Engineer: How does a binder cover exposed greasy side chains while satisfying the charges around them? That is the problem at this site on a DUF1937 family protein from Paracoccaceae, and our binder is a nanobody, numbered sequentially along its chain.

Target: PERVAKHAAGLVYVSAPYLEKVQIRGAWRFERSVGCSTEASRERLRLAACGVTTVCPAVDMAEMAHARAALHREDEAPDPLDAAYWRAWSNPLLSAARLIAVPAIPGWDSCALVWRDLRFALTYNLPVHVYGGLE

Starting nanobody: EVQLVESGGGLVQAGGSLRLFCAASGFTLSNYFMAWLRQAPGKRREWVALINSGGRTEYADSVKDRFTISRDNAKNTVSLQMNSLKPEDTAIYFCARIGTSRGTLWGQGTQVTVSS

Backbone model:
């Protein structure tokens, strides 16, 4: 987190795993979504403690999925596992980012949305900081 | 000092093959996402291939099934095997390490020219 703080010059986008971690055999699981959101939020807290303001689509996606489940609105789009929808939904946040922070949460380097965020960063020369794993 | 040095570029006829190499010094390459990108004259830079620390790969649609990214941990290198080359593959090819505190580390690039 301290390394990210030294180079933060605007909005920091936290790229954290979600889709792959919140399902069992293709079925979305509420308890896994809560765990995933908590894990991402802990990393956001560590960054906040260093004075870094973040957005984190994985947390936002989890909150919307939880509301959908709590209100029994499962027939409404989006499906929590719809990768194309979440890519489109998060595009404005990704476009506004000045730096992408990737906490080394287990599964981060196998997550389709994290790979998307990295491809975007490489295409547009956006700084990427992976932290907490191999320091 | 950390750096990436690309090699293996050159002139090749359409339909031919070429293998690019990227040597890392000052860090252990296998701990990072590594990428190949390319930039043709007058065009924006585009990503070509990605490989994660575990060896999983992804390719741009334009090169899928023709190019293969691979890593040699013993030599601390990543390579790009390019088969069935087309004139539109002509570009400067760059190796990149996905970023730390200083962002993405780039090599100097190696020229690939595909003639008809």
């Amino acid at each position: 987190p301290e390394r990210v703080a030294k180079h933060a010059a605007g909005l920091v986008y936290v790229s954290a795993p979600y889709l792959e971690k919140v399902q069992i055999r293709g079925a979305w699981r509420f308890e896994r979504s809560v765990g995933c959101s908590t894990e991402a939020s802990r990393e956001r807290l560590r960054l906040a403690a260093c004075g870094v303001t973040t957005v984190c689509p994985a947390v936002d996606m989890a909150e919307m999925a939880h509301a959908r489940a709590a209100l029994h609105r499962e027939d409404e789009a989006p499906d929590p596992l719809d990768a194309a929808y979440w890519r489109a939904w998060s595009n404005p946040l990704l476009s506004a980012a000045r730096l992408i922070a990737v906490p080394a949460i287990p599964g981060w380097d196998s997550c389709a949305l994290v790979w998307r965020d990295l491809r975007f960063a490489l295409t547009y020369n956006l700084p990427v900081h992976v932290y907490g794993g191999l320091e | 000092e950390v750096q990436l040095v690309e090699s293996g570029g050159g002139l090749v006829q359409a339909g031919g093959s070429l293998r690019l190499f990227c040597a890392a010094s000052g860090f252990t390459l296998s701990n990072y996402f590594m990428a190949w990108l390319r930039q043709a004259p007058g065009k924006r830079r585009e990503w070509v291939a990605l490989i994660n620390s575990g060896g999983r790969t992804e390719y741009a649609d334009s090169v899928k099934d023709r190019f293969t990214i691979s890593r040699d941990n013993a030599k601390n290198t990543v390579s790009l095997q390019m088969n069935s080359l087309k004139p539109e593959d002509t570009a400067i090819y760059f190796c990149a390490r996905i970023g730390t505190s200083r962002g993405t580390l780039w090599g100097q690039g190696t020229q690939v020219t595909v003639s008809s």

Analyst: The target offers a helix bearing W115, L118, R119 and L122, a loop containing D109, and a strand, V128 to Y131, leading into a tail that ends at E135. Every structure and outcome here is computed, and none is measured.

Engineer: Nanobody T104, in CDR3, has no lasting target contact. Would T104→V loosen the predicted grip?

Analyst: No, the predicted grip tightens. Valine settles against target L122 and V128, while nanobody Y32 gains the tail and I98 reaches L118. Replacing a hydroxyl with a methyl probably suits these nonpolar neighbours. This variant becomes the parent, the design that further changes build on.

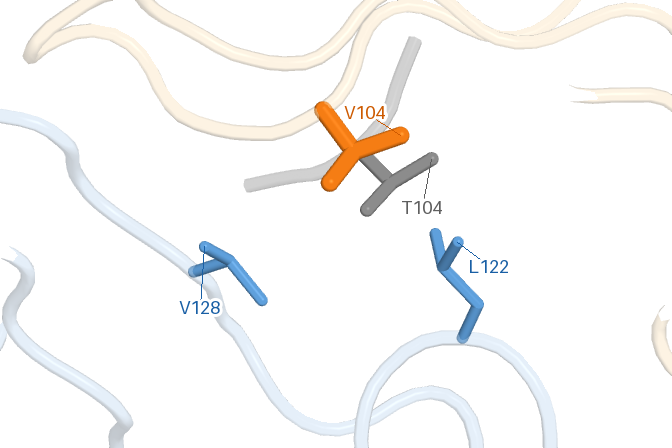
T104→V beside target L122 and V128, with the old side chain gray, the new one orange and target residues blue. Only one of the repeated predictions is pictured each time, with dashes for its possible hydrogen bonds; the text goes by what most predictions agree on, which may be fewer bonds.

Engineer: F33, in CDR1, rests against target W108, D109, W115 and L118. Should I expect F33→M to boost binding?

Analyst: Yes, a boost is predicted, and we keep it. Methionine retains these neighbours except W108, although I98 loses target L118 and V104 loses L122. The contacts alone don't explain the gain; perhaps a flexible chain fits better than a rigid ring.

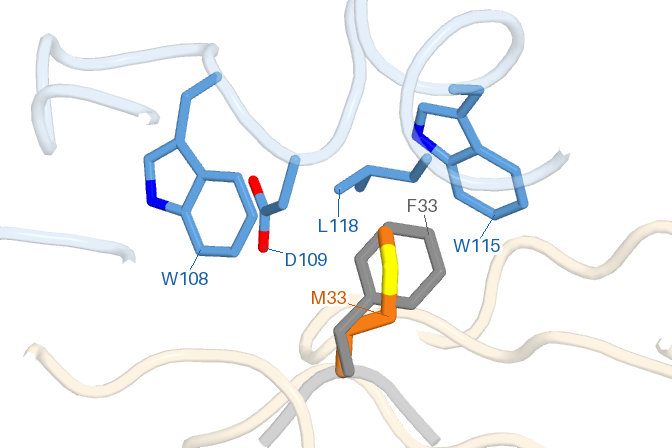
F33→M with target W108, D109, W115 and L118.

Engineer: R102, in CDR3, lies against target R3, positive beside positive. Does R102→D bind less or more avidly than the parent?

Analyst: Far less avidly, by prediction. Aspartate forms no salt bridge with R3 and only grazes target H7, while nanobody Y32 loses L134. Arginine's reach may matter more than the repulsion. The parent stays.

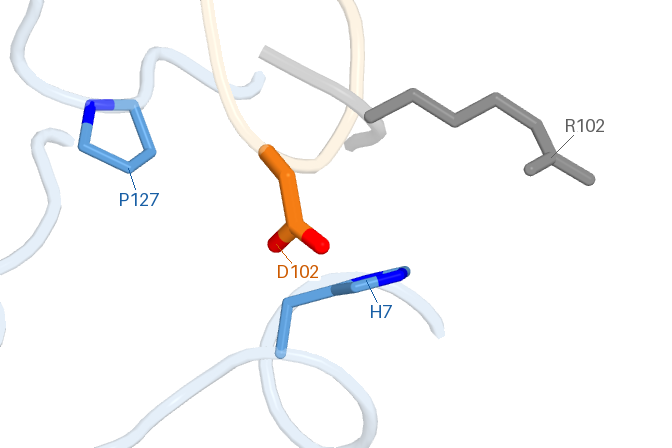
R102→D with target H7 and P127, the old binder overlaid on the new pose.

Engineer: N52, in CDR2, hydrogen-bonds to the target's D109 backbone and touches W115. Could N52→S boost avidity?

Analyst: No, predicted binding falls sharply, and no reliable bound arrangement emerges. Serine may be too short to make asparagine's bond, so N52 stays.

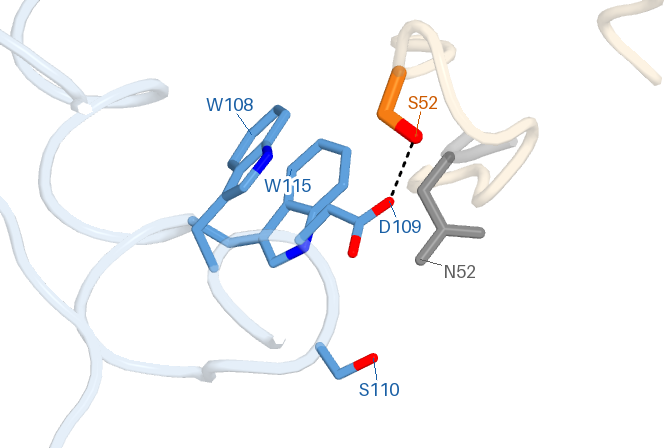
N52→S with target W108, D109, S110 and W115.

Engineer: E58, in CDR2, touches target W115 and forms a salt bridge with R119; G103, in CDR3, brushes V128 and H129. My colleague thinks E58→I/G103→T binds more poorly. Is that true?

Analyst: Yes, much more poorly in the prediction, with no dependable placement. Isoleucine cannot form the salt bridge, and threonine may crowd the strand, but we cannot apportion the blame. Neither is kept.

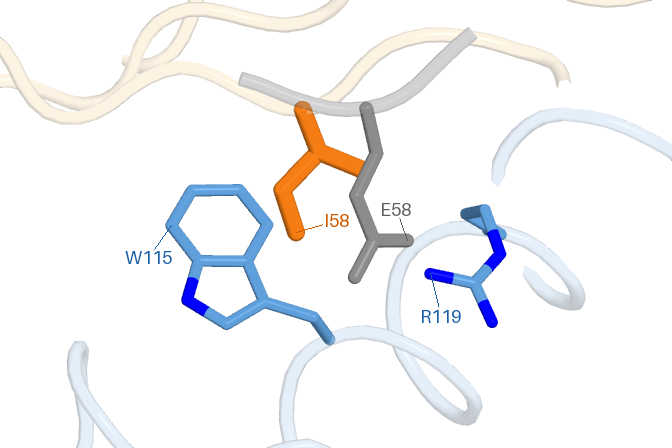
E58→I with target W115 and R119.

Engineer: Back to N52, bonded to the target's D109 backbone beside W115. Would N52→Q lose grip?

Analyst: Yes, the predicted grip loosens greatly, leaving the complex uncertain, so we discard it. Glutamine keeps the amide but adds a carbon. Together with serine, this suggests the spot needs asparagine's particular length.

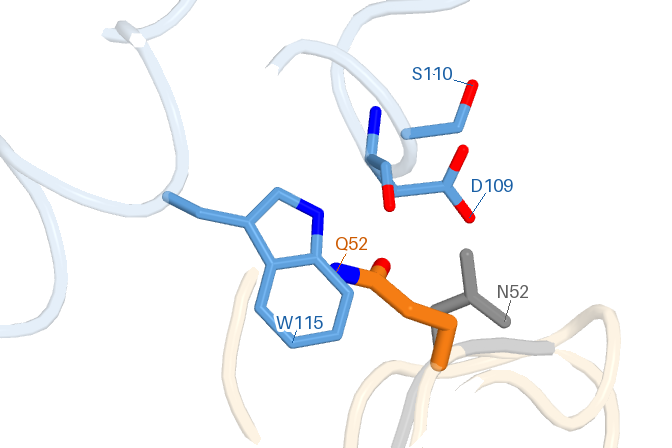
N52→Q with target D109, S110 and W115, the variant overlaid on the earlier pose.

Engineer: S101, in CDR3, hydrogen-bonds to target R3 and E135, touches Y131, and bonds through its backbone to H129 and V130. Should I expect a boost from S101→T?

Analyst: No, expect a steep decline in modelled binding. Threonine keeps the backbone bonds and Y131 but loses R3 and E135. A branch so near the backbone may fit badly here. The parent stands.

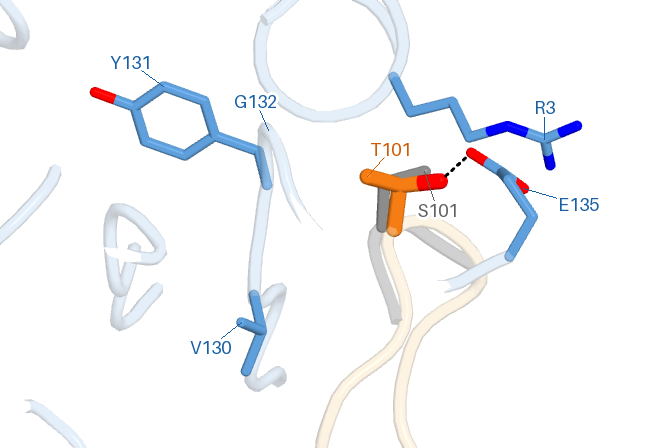
S101→T with target R3, V130, Y131, G132 and E135.

Engineer: Its neighbour T100 pairs backbones with target V130 and touches E135. With S101 still holding R3, E135 and the strand, is T100→S/S101→E less or more avid?

Analyst: More avid, by prediction, making it the new parent. S100 keeps V130 and bonds to the E135 backbone. E101 gives up serine's bonds to R3 and E135, but touches target P1, R3 and Y131 and adds a backbone bond with L134, despite sitting near negative E2. Nanobody I98 and V104 also regain the helix. Better backbone pairing may be responsible, though neither change is isolated.

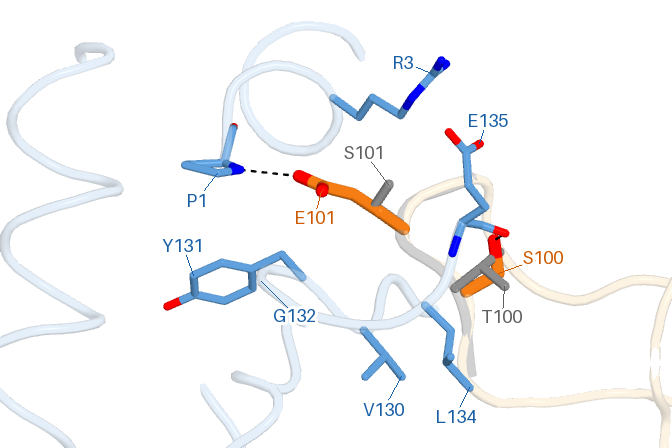
T100→S/S101→E with target R3, V130, Y131, L134 and E135.

Engineer: S100 now bonds to the backbones of target V130 and E135. Could S100→R boost avidity?

Analyst: No, predicted binding drops severely. Arginine touches V130 but makes neither bond; nanobody Y32 loses L134, and R102 loses a salt bridge it has in the parent with E135. The bulk probably displaces the tail, so we retain serine.

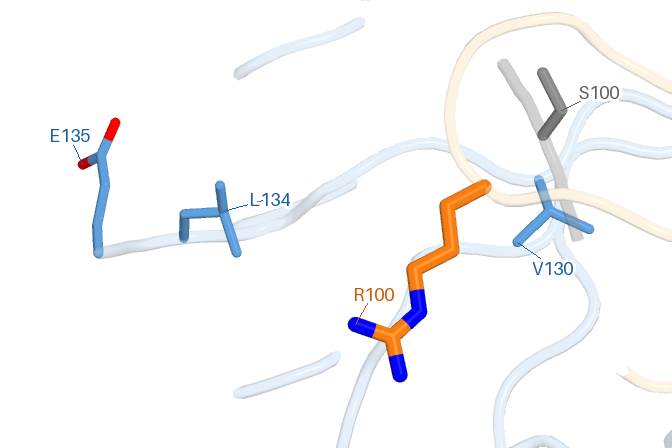
S100→R with target V130, L134 and E135.

Engineer: M33 nestles against target D109, W115 and L118. Is my colleague justified in thinking M33→Y binds more poorly?

Analyst: Yes, predicted binding is far poorer, with no trustworthy docking. Tyrosine restores the ring that methionine improved on and adds a hydroxyl, probably too much for this space. It is dropped.

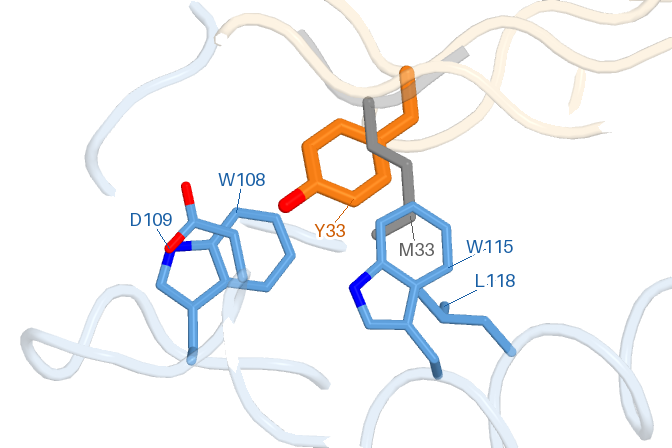
M33→Y with target W108, D109, W115 and L118.

Engineer: M33 still has those neighbours, while M34 has no stable target contact. Would M33→L/M34→F lose grip?

Analyst: No, the predicted grip tightens, and both carry forward. L33 touches target D109 and W115 but not L118, and F34 stays off the target. Some contacts disappear, including nanobody E101's with R3, so the contacts don't explain the gain. Leucine may fit well, or phenylalanine may brace the loop from inside.

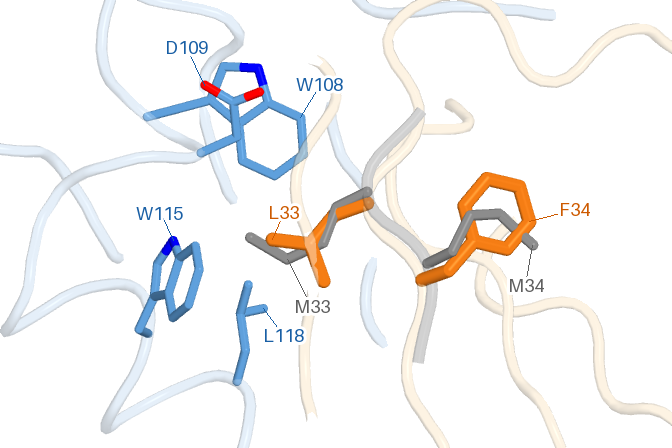
M33→L/M34→F with target W108, D109, W115 and L118.

Engineer: S53, in CDR2, hydrogen-bonds to target D109, and G99, in CDR3, pairs backbones with L134. Should I expect S53→Q/G99→V to boost binding?

Analyst: No, expect a large predicted decline, with no convincing complex. Both changes enlarge small residues at hydrogen-bonding positions, so either could disturb the fit. The parent is unchanged.

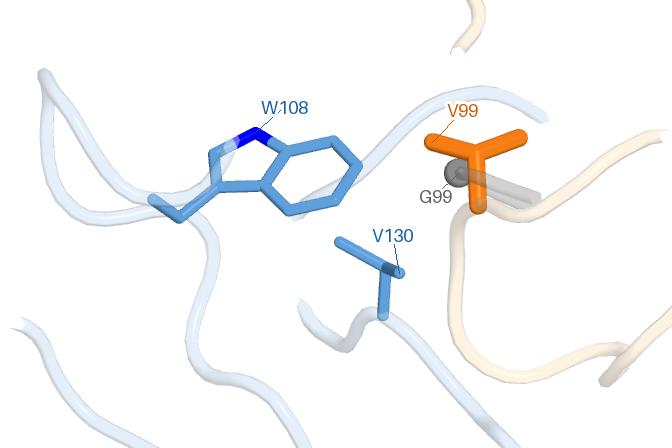
G99→V with target W108 and V130, the variant overlaid on the earlier pose.

Engineer: Y32, in CDR1, leans on target L134. Is Y32→H less or more avid?

Analyst: Less avid, by prediction. Histidine makes no persistent target contact, and nanobody E101 loses its backbone bond with L134. Tyrosine's larger ring probably helps hold the tail in place, and we keep it.

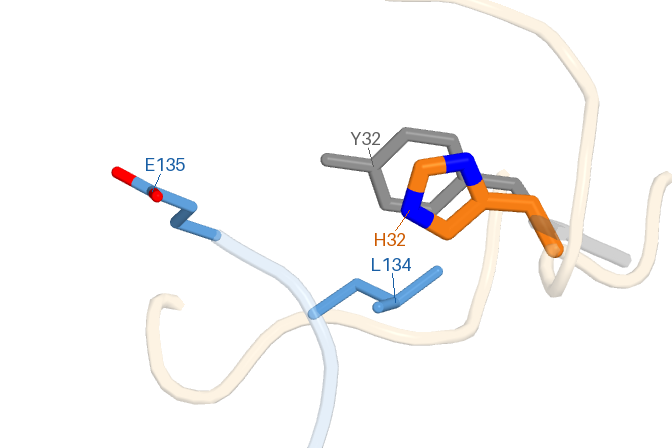
Y32→H with target L134 and E135.

Engineer: L50, in CDR2, meets target W115 and R119; I98, in CDR3, covers L118 and L122. Could L50→F/I98→E boost avidity?

Analyst: No, modelled binding drops heavily and the placement becomes unreliable. Glutamate would put a charge against leucines, and phenylalanine might crowd the helix. Either could be responsible, and neither stays.

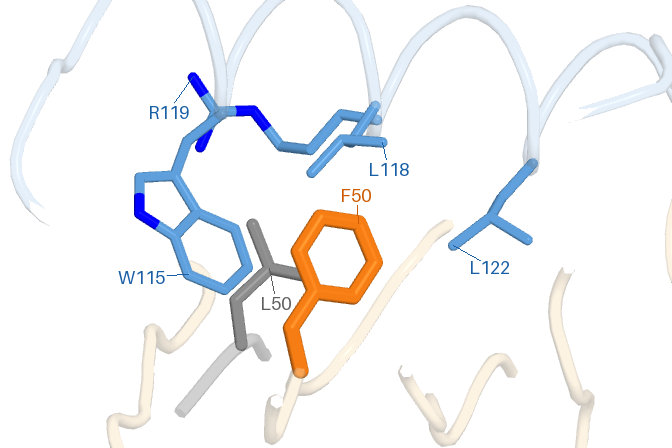
L50→F with target W115, L118, R119 and L122.

Engineer: Again take S53, bonded to target D109, and I98, over L118 and L122. My colleague thinks S53→R/I98→T binds more poorly. Do you agree?

Analyst: Yes, the prediction is much poorer. R53 contacts target V130 and the backbones of Y131 and G132 instead of D109. T98 keeps only L122, and nanobody L33 loses D109 and W115. E101 gains a salt bridge with R3, but the binder seems to have shifted, through either change or both. We keep the parent.

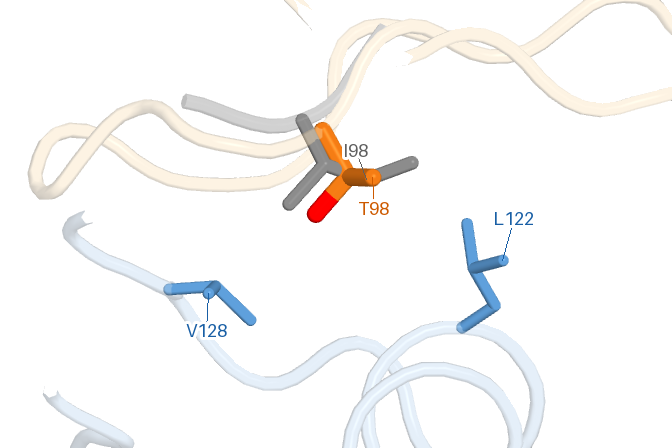
I98→T with target L122 and V128, the old binder overlaid on the new pose.

Engineer: R102 lies against target R3 and pairs with E135, while V104 touches L122 and V128. Would R102→Y/V104→I lose grip?

Analyst: Yes, the predicted grip loosens. Y102 retains R3 but lacks the salt bridge, I104 keeps only V128, and nanobody E101 loses its backbone bond with L134. Weaker anchoring of the tail or of the helix could explain it. Neither change is adopted.

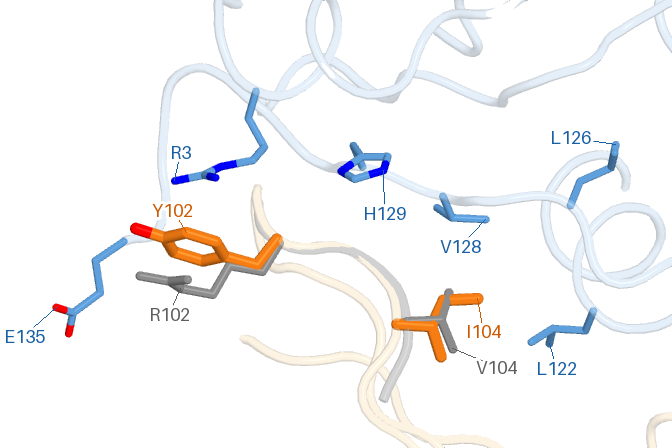
R102→Y/V104→I with target R3, L122, V128 and E135.

Engineer: Which design comes out best overall?

Analyst: The one carrying F33→L/M34→F/T100→S/S101→E/T104→V. It is predicted to bind far better than the start, with a confidently modelled interface.

Final nanobody: EVQLVESGGGLVQAGGSLRLFCAASGFTLSNYLFAWLRQAPGKRREWVALINSGGRTEYADSVKDRFTISRDNAKNTVSLQMNSLKPEDTAIYFCARIGSERGVLWGQGTQVTVSS

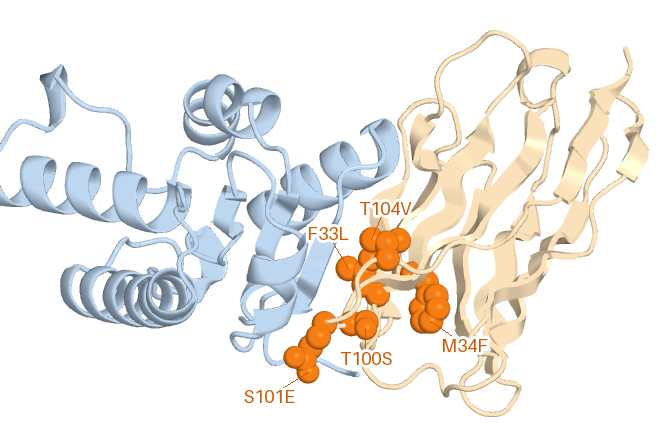
The final complex, target pale blue and binder pale orange, with side chains that differ from the start as orange spheres.

Engineer: What does this target want from a binder?

Analyst: The predictions favor nonpolar cover for its helix: an aliphatic chain at binder position 33 beside W115, and valine at 104 against L122 and V128. The best design also retains L50 and I98 there, with E58 pairing with target R119. At the target's D109 loop, they favor asparagine at binder position 52, with S53 alongside.

Along the target's strand and tail, they favor backbone pairing by binder G99, a small hydroxyl residue at 100 and an unbranched one at 101, supported by Y32 against L134 and R102 reaching E135.

They disfavor rings at binder position 33, resizing N52, arginine at 100, threonine at 101 and aspartate at 102, however inviting the nearby charges look. Polar residues at 98 and larger ones at 53 are also suspect, though those appear only in paired changes.